# A nanobody against the strand edges of HPr

An exposed β-strand offers backbone hydrogen bonds that water can already satisfy, so a binder has to pair with it while also accommodating its side chains. On this alphaproteobacterial HPr family phosphocarrier protein, those side chains ranged from branched and greasy to a run of lysines. No binding measurements entered this work; every structure and effect was predicted.

Target: MAAVTIQTGALGIKKKVLVTNARGLHARAAAKVVKLSEQFQCDITVRHGDQSASGKSMLDLLMLAATPGSEIEIEAHGADAVNAVDALAALVTRKFDEE

Starting nanobody: EVQLQASGGGFVQPGGSLRLSCAASGAISSNSVEGWFRQAPGKEREFVSAILRSDPTTHYYADSVKGRFTISRDNSKNTVYLQMNSLRAEDTATYYCAWGTPGPGTLTFTYWGQGTQVTVSS

Folding the sequences together gives this model.
């Protein structure tokens, strides 16, 4: 069967990451998520359990109630989506630069 | 050379669930991508979902399966799974697992398993 090449800019991408900073996704952390998300030209969604939030909405992110130990899923779609997901996952892994 | 064995297809009612498996063997690289395509009769083969070997927390999906299908991997068994939930008649197809290489902004699939049939009907 012939090789098939798919452009990733036409796809959705998801990445799971664990929230490990002491305060979780609180107001200051959520602000950093918004600031970083706004640098990318794609749709960004953050999910915790059955809740979802725009990565560009401070209020939505706070309502996720992602406490320490929570697994969140960062989802993006668009040409910039891979870079967005990688950058946001790294921010979470760095504990939002708080520790 | 990579060999792929797909299984887990079957009949299911709309709204139901199925789990497909794809076991891989042969010369497997850490810089690879594994995934699923599907083809309905009279239609072109379409991408469904894929997962990177180097970073299995990252996966890709087509818009048509967003929120319903989840891809995962068990590295101890060299097996990739596709959990299909909330199945619809439109999901009826032969599902093919595939193995390939990620590139800049691309995924290129070069090895293919034999298909497994998924039929969603009342």
């Amino acid at each position: 069967m012939a090789a098939v090449t798919i452009q990733t800019g036409a796809l959705g991408i998801k990445k799971k990451v664990l929230v490990t900073n002491a305060r979780g996704l609180h107001a200051r952390a959520a602000a950093k998520v918004v600031k970083l998300s706004e640098q990318f030209q794609c749709d960004i969604t953050v999910r915790h359990g059955d809740q979802s939030a725009s990565g560009k909405s401070m209020l939505d992110l706070l309502m996720l109630a992602a406490t320490p130990g929570s697994e969140i899923e960062i989802e993006a779609h668009g040409a910039d989506a891979v870079n967005a997901v990688d950058a946001l996952a790294a921010l979470v892994t760095r504990k939002f630069d708080e520790e | 050379e990579v060999q792929l064995q797909a299984s887990g297809g079957g009949f299911v009612q709309p709204g139901g669930s199925l789990r497909l498996s794809c076991a891989a063997s042969g010369a497997i690289s850490s810089n690879s991508v594994e995934g699923w395509f599907r083809q309905a009769p009279g239609k072109e083969r379409e991408f469904v979902s894929a997962i990177l070997r180097s970073d299995p927390t990252t996966h890709y999906y087509a818009d048509s399966v967003k929120g319903r299908f989840t891809i995962s991997r068990d590295n101890s068994k060299n097996t990739v799974y596709l959990q299909m939930n909330s199945l619809r008649a439109e999901d009826t197809a032969t599902y093919y697992c595939a193995w390939g290489t990620p590139g800049p902004g691309t995924l290129t699939f070069t090895y293919w398993g034999q298909g497994t049939q998924v039929t969603v009907s009342s």

Numbering is sequential along each chain. Binder CDR3 ran along target Val4–Thr8, CDR2 lay beside target Lys14–Lys16, and framework aromatics covered target Val4, Ile6, Leu11 and Ile13. Each variant was built on the incumbent, the best design so far, and compared with it.

## CDR3 and the tip of CDR2

The first variant combined G105V, L107V and F109L. Binder Gly105, Leu107 and Phe109 had paired backbones with target Thr8, Ile6 and Val4 respectively, with the leucine resting on Thr8 and the phenylalanine on Ile6. Predicted binding was far weaker than the incumbent's. No reliable pose emerged; smaller side chains may have left the strand poorly covered.

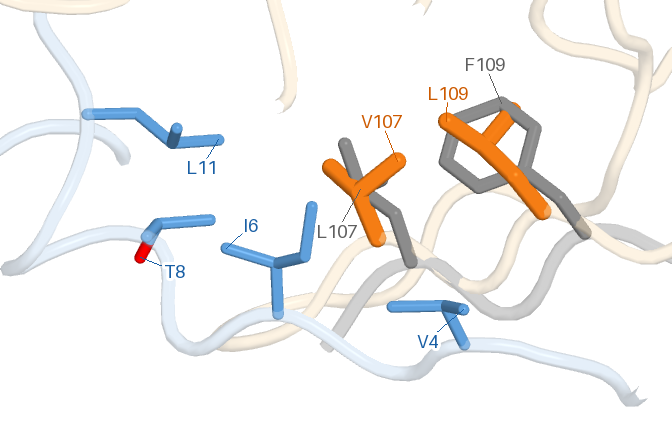
L107V and F109L near target Val4, Ile6 and Thr8, with old side chains gray, new ones orange and target residues blue. These views use one predicted model apiece and draw its polar contacts as dashes; the text counts only contacts that most of the models share.

D55N, L107Q and T108S altered Leu107 along with Asp55, salt-bridged to target Lys15, and Thr108, hydrogen-bonded to target Thr5. Computed affinity fell steeply. The complex could not be placed with confidence, and either the lost charge or the polar glutamine could have contributed.

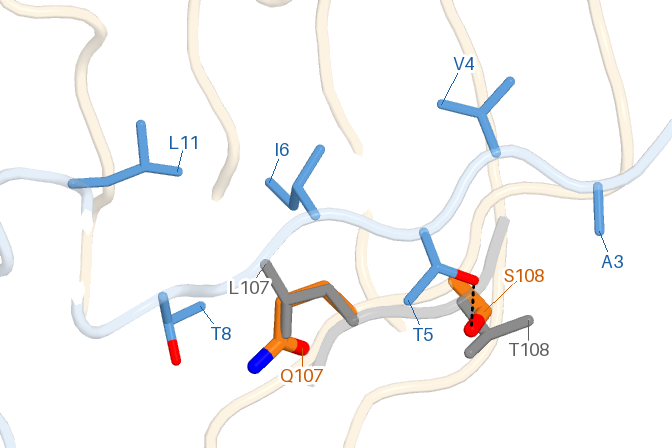
L107Q and T108S beside target Thr5, Ile6 and Thr8.

P56S, P102L and T108E replaced two prolines lacking steady target contact, and the threonine bonded to target Thr5. The result was likely on par with the incumbent. Ser56 and Leu102 made no lasting contact and Glu108 only grazed target Val4 and Thr5, suggesting that the threonine's hydrogen bond was dispensable.

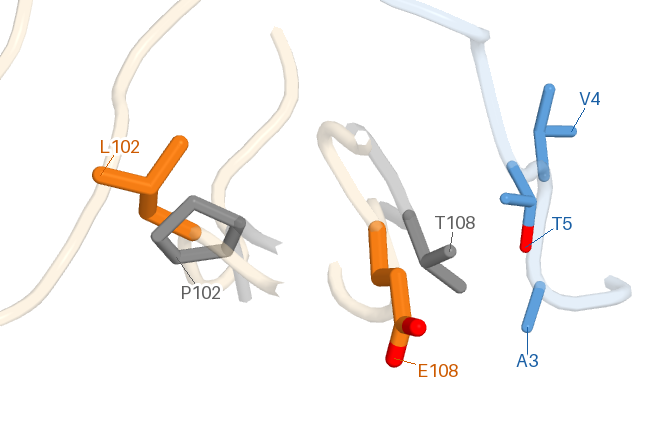
T108E and P102L, with target Ala3, Val4 and Thr5.

P56S was then tried alone. The modelled hold on the target was essentially unchanged. Like the proline, the serine found no steady partner.

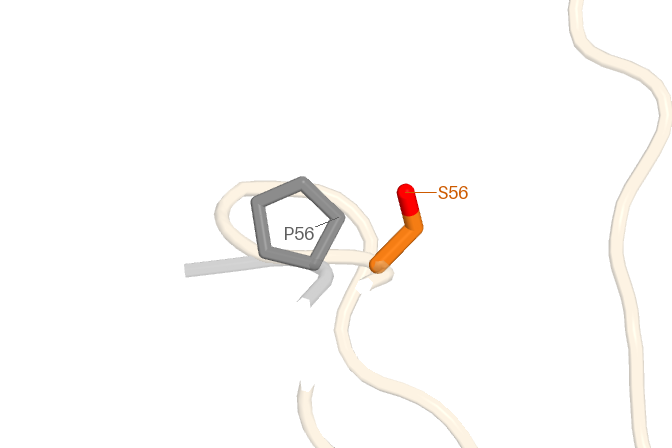
P56S, with no target residue near enough to draw.

G105D and T108I changed the binder's partners for target Thr8 and Thr5. Binding was predicted to be about as strong as the incumbent's. Asp105 kept the backbone bonds to Thr8, Ile108 only brushed the strand, and binder Thr110 reached target Ala3. Position 105 apparently did not require glycine.

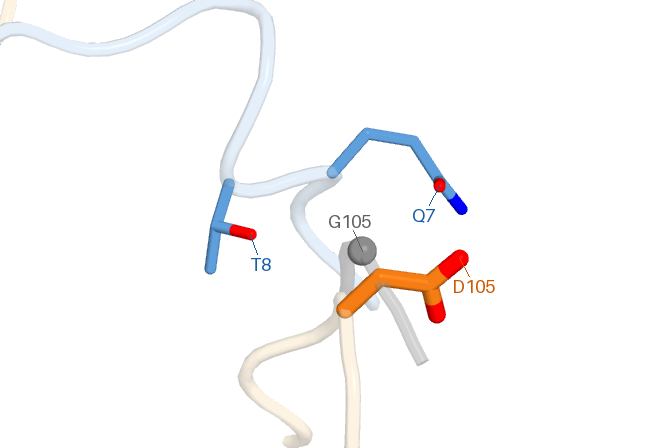
G105D beside target Gln7 and Thr8.

L107N and F109L replaced the side chains lying on target Thr8 and Ile6. Expected affinity dropped sharply. No dependable pose remained, perhaps because a short amide and a leucine gave the paired backbones too little nonpolar shelter.

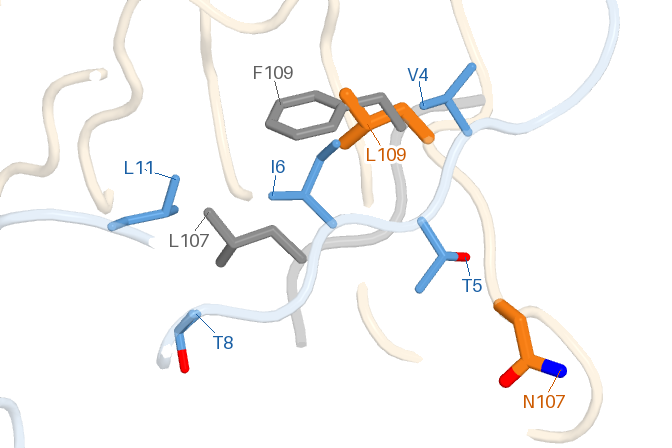
L107N and F109L laid onto the earlier pose, near target Val4, Ile6 and Thr8.

## Position 59 and the CDR3 strand

H59I changed a CDR2 histidine that paired with the backbone of target Lys14 and leaned against that residue. This was likely a better binder, and it became the incumbent. Ile59 kept the backbone bond without the packing, and binder Arg45 left target Met1. The contacts did not explain the gain, though isoleucine's preference for strand conformations might.

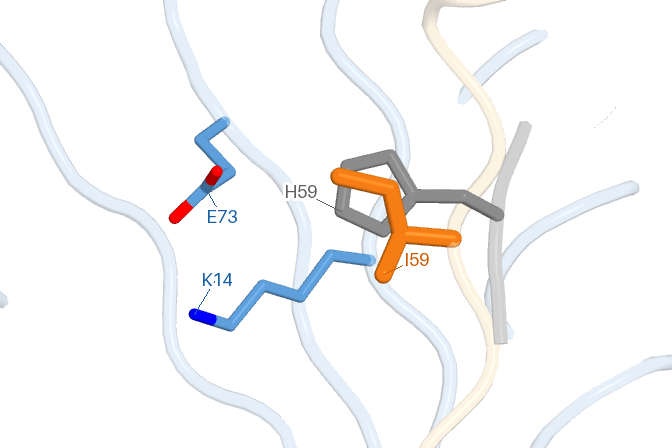
H59I near target Lys14 and Glu73.

G105S, L107M and F109K altered the CDR3 residues paired with target Thr8, Ile6 and Val4. The predicted hold loosened greatly. The pose became uncertain; bringing a charged lysine against target Ile6 was one plausible cost.

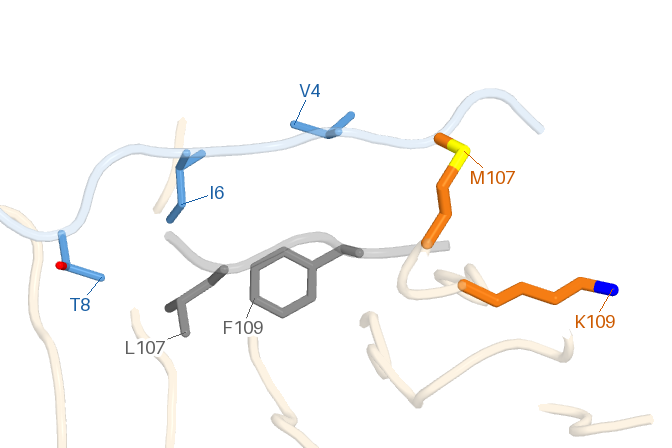
L107M and F109K laid onto the earlier pose, beside target Val4, Ile6 and Thr8.

T57D, T106V and L107F came together. Binder Thr57 had paired with and rested on target Lys16, Thr106 had touched Thr5, and Leu107 had covered Ile6 and Thr8. Modelled binding was stronger, and all three changes were carried forward. Asp57 and Val106 kept their predecessors' contacts, Phe107 kept the Ile6 backbone bond and Thr8 packing, and binder Ile59 settled onto target Lys14. An acid near the lysines or extra nonpolar surface could each have helped.

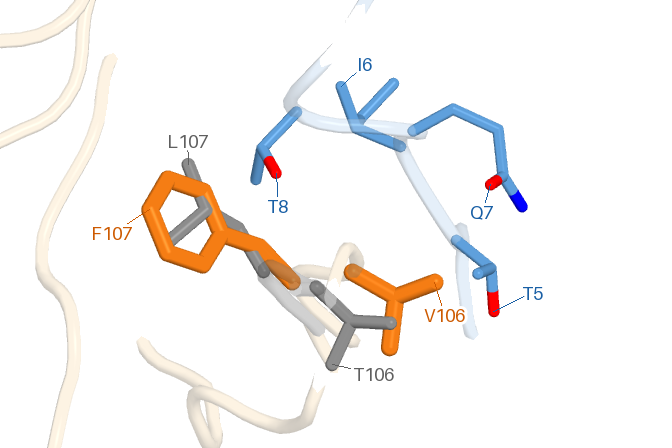
L107F and T106V along target Thr5, Ile6 and Thr8.

G105D, F107R and F109Y again changed the residues paired with target Thr8, Ile6 and Val4. Predicted affinity plunged. No convincing pose was found. Since Asp105 had been tolerated earlier, suspicion fell on the arginine's charge or the tyrosine's hydroxyl in nonpolar surroundings.

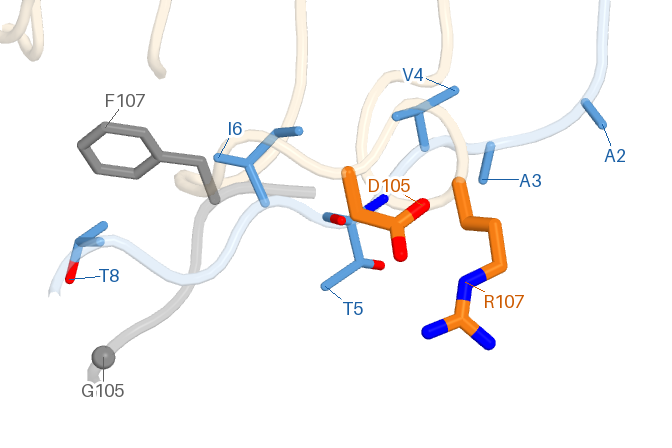
F107R and G105D laid onto the earlier pose, along target Val4 to Thr8.

G105K and F107L changed the glycine bonded to target Thr8 and restored leucine where phenylalanine lay against that threonine. The variant was likely a better binder and took over as incumbent. Both positions kept their contacts, while binder Tyr60 regained Thr8. In CDR2, Pro56 moved onto target Lys15 and Lys16, as Asp55 lost its salt bridge and Asp57 its backbone bond. The contacts offered no clear reason for the improvement.

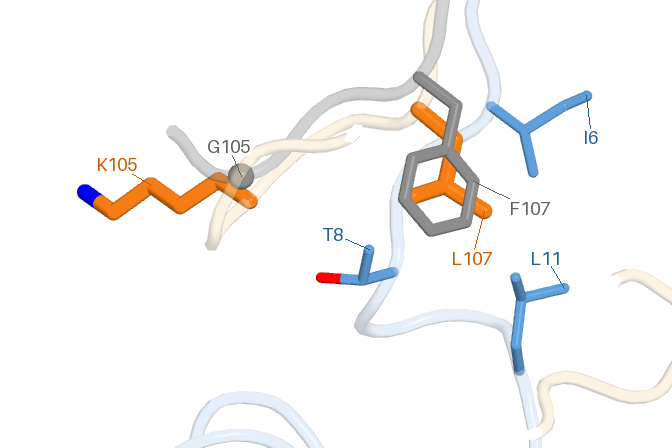
F107L and G105K near target Ile6, Thr8 and Leu11.

## CDR2 and the lysine run

S54A, I59M and K105R replaced a serine that grazed target Lys15, the isoleucine on Lys14 and the lysine bonded to Thr8. The computed hold loosened. Ala54 made no steady contact, Arg105 kept the backbone bonds, and Met59 spread over target Lys14 and Lys16. Binder Asp55 recovered its salt bridge, but Pro56 left the lysines. Losing the branched residue at 59 may have mattered.

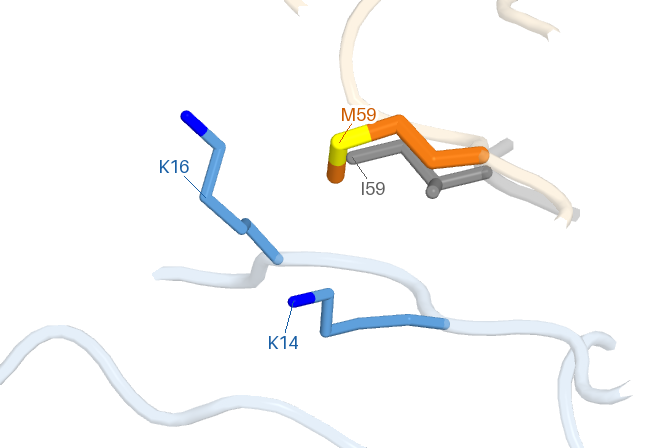
I59M against target Lys14 and Lys16.

I59H alone put histidine back opposite target Lys14. Predicted binding was weaker than the incumbent's. His59 made the same contacts as isoleucine and the Asp55 salt bridge returned, while binder Pro56 and Tyr60 lost packing. Isoleucine had now outperformed histidine in two backgrounds, consistent with a benefit from strand shape.

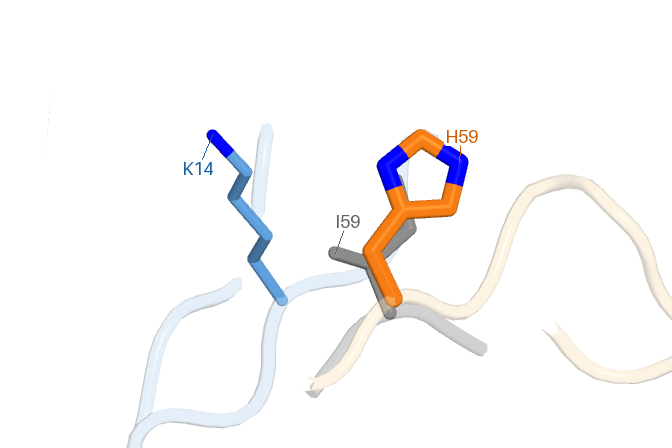
I59H beside target Lys14.

D57E, I59R and F109L changed an aspartate skimming target Lys14 and Lys15, the isoleucine on Lys14, and the phenylalanine paired with Val4. Modelled affinity fell a long way. Arg59 formed a salt bridge with target Glu73 but sat near Lys16, Glu57 paired with Lys16 but approached target Glu71, and Leu109 kept the Val4 backbone bond. Like-charge repulsion, loss of the aromatic ring, or both may have outweighed the new bonds.

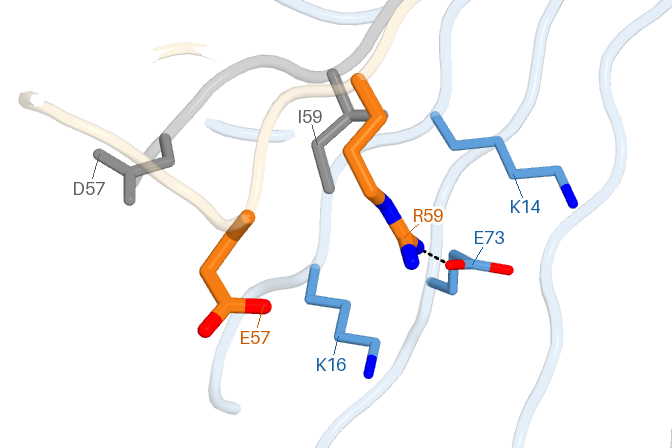
I59R and D57E among target Lys14, Lys16 and Glu73.

S54D, P56S and D57T reworked the CDR2 tip, where Pro56 rested on target Lys15 and Lys16, and Ser54 and Asp57 made only glancing contact. This was likely a better binder and became the incumbent. Ser56 touched Lys15 and bonded to the Lys16 backbone, Asp54 had no steady partner, and Thr57 only brushed the lysines. Binder Thr58 and Phe109 regained target Ile13 and Ile6. Serine supplies a backbone NH that proline lacks, but P56S alone had been neutral earlier, so any benefit probably depended on its neighbours.

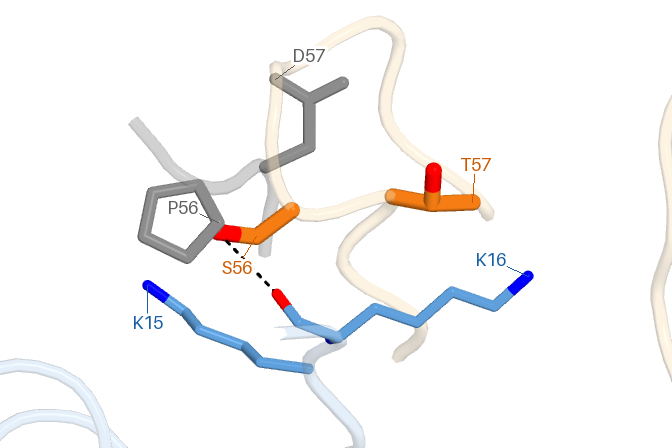
P56S and D57T beside target Lys15 and Lys16.

S56T added a methyl group to that serine on target Lys15 and Lys16. The predicted hold was about the same, and the incumbent stayed. Thr56 kept the backbone pairing and reached target Val17 but lost the additional bond to Lys16, possibly an even trade.

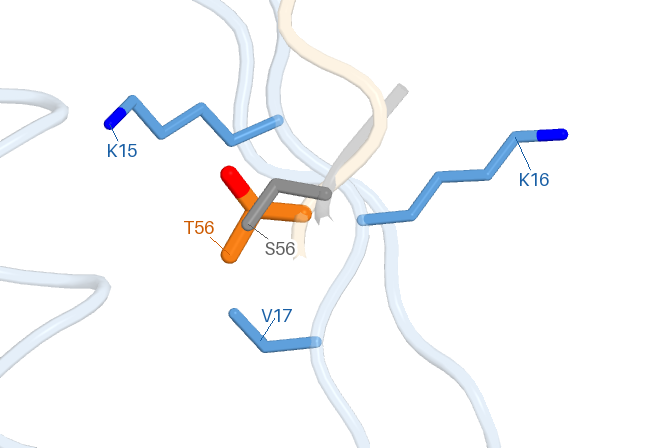
S56T near target Lys15, Lys16 and Val17.

## The whole interface

The best design carried S54D, P56S, H59I, G105K and T106V. It was predicted to bind far better than the starting nanobody, with a confidently modelled interface.

Final nanobody: EVQLQASGGGFVQPGGSLRLSCAASGAISSNSVEGWFRQAPGKEREFVSAILRDDSTTIYYADSVKGRFTISRDNSKNTVYLQMNSLRAEDTATYYCAWGTPGPKVLTFTYWGQGTQVTVSS

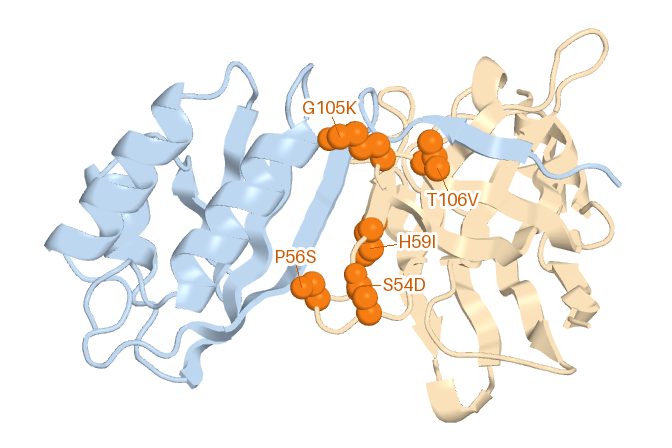
The final complex, with the target pale blue, the binder pale orange and side chains differing from the start as orange spheres.

The predictions favored backbone pairing along both target strands: binder positions 105, 107 and 109 with Thr8, Ile6 and Val4, and positions 56, 59 and 61 with Lys16, Lys14 and Gly12. Binder Phe37, Phe47, Tyr60, Tyr61 and Trp112 supplied aromatic cover, though none was varied.

In CDR3, the models favored leucine or phenylalanine at 107 and phenylalanine at 109. Every variant with a polar residue at 107 or any replacement at 109 fared far worse, although always alongside other changes. Valine suited 106, while 105 and 108 tolerated charge.

In CDR2, the predictions favored isoleucine at 59 and, in the final loop, serine or threonine at 56. They argued against long charged side chains at 57 and 59 near like charges on the target, and against giving up packing to preserve the salt bridge to target Lys15.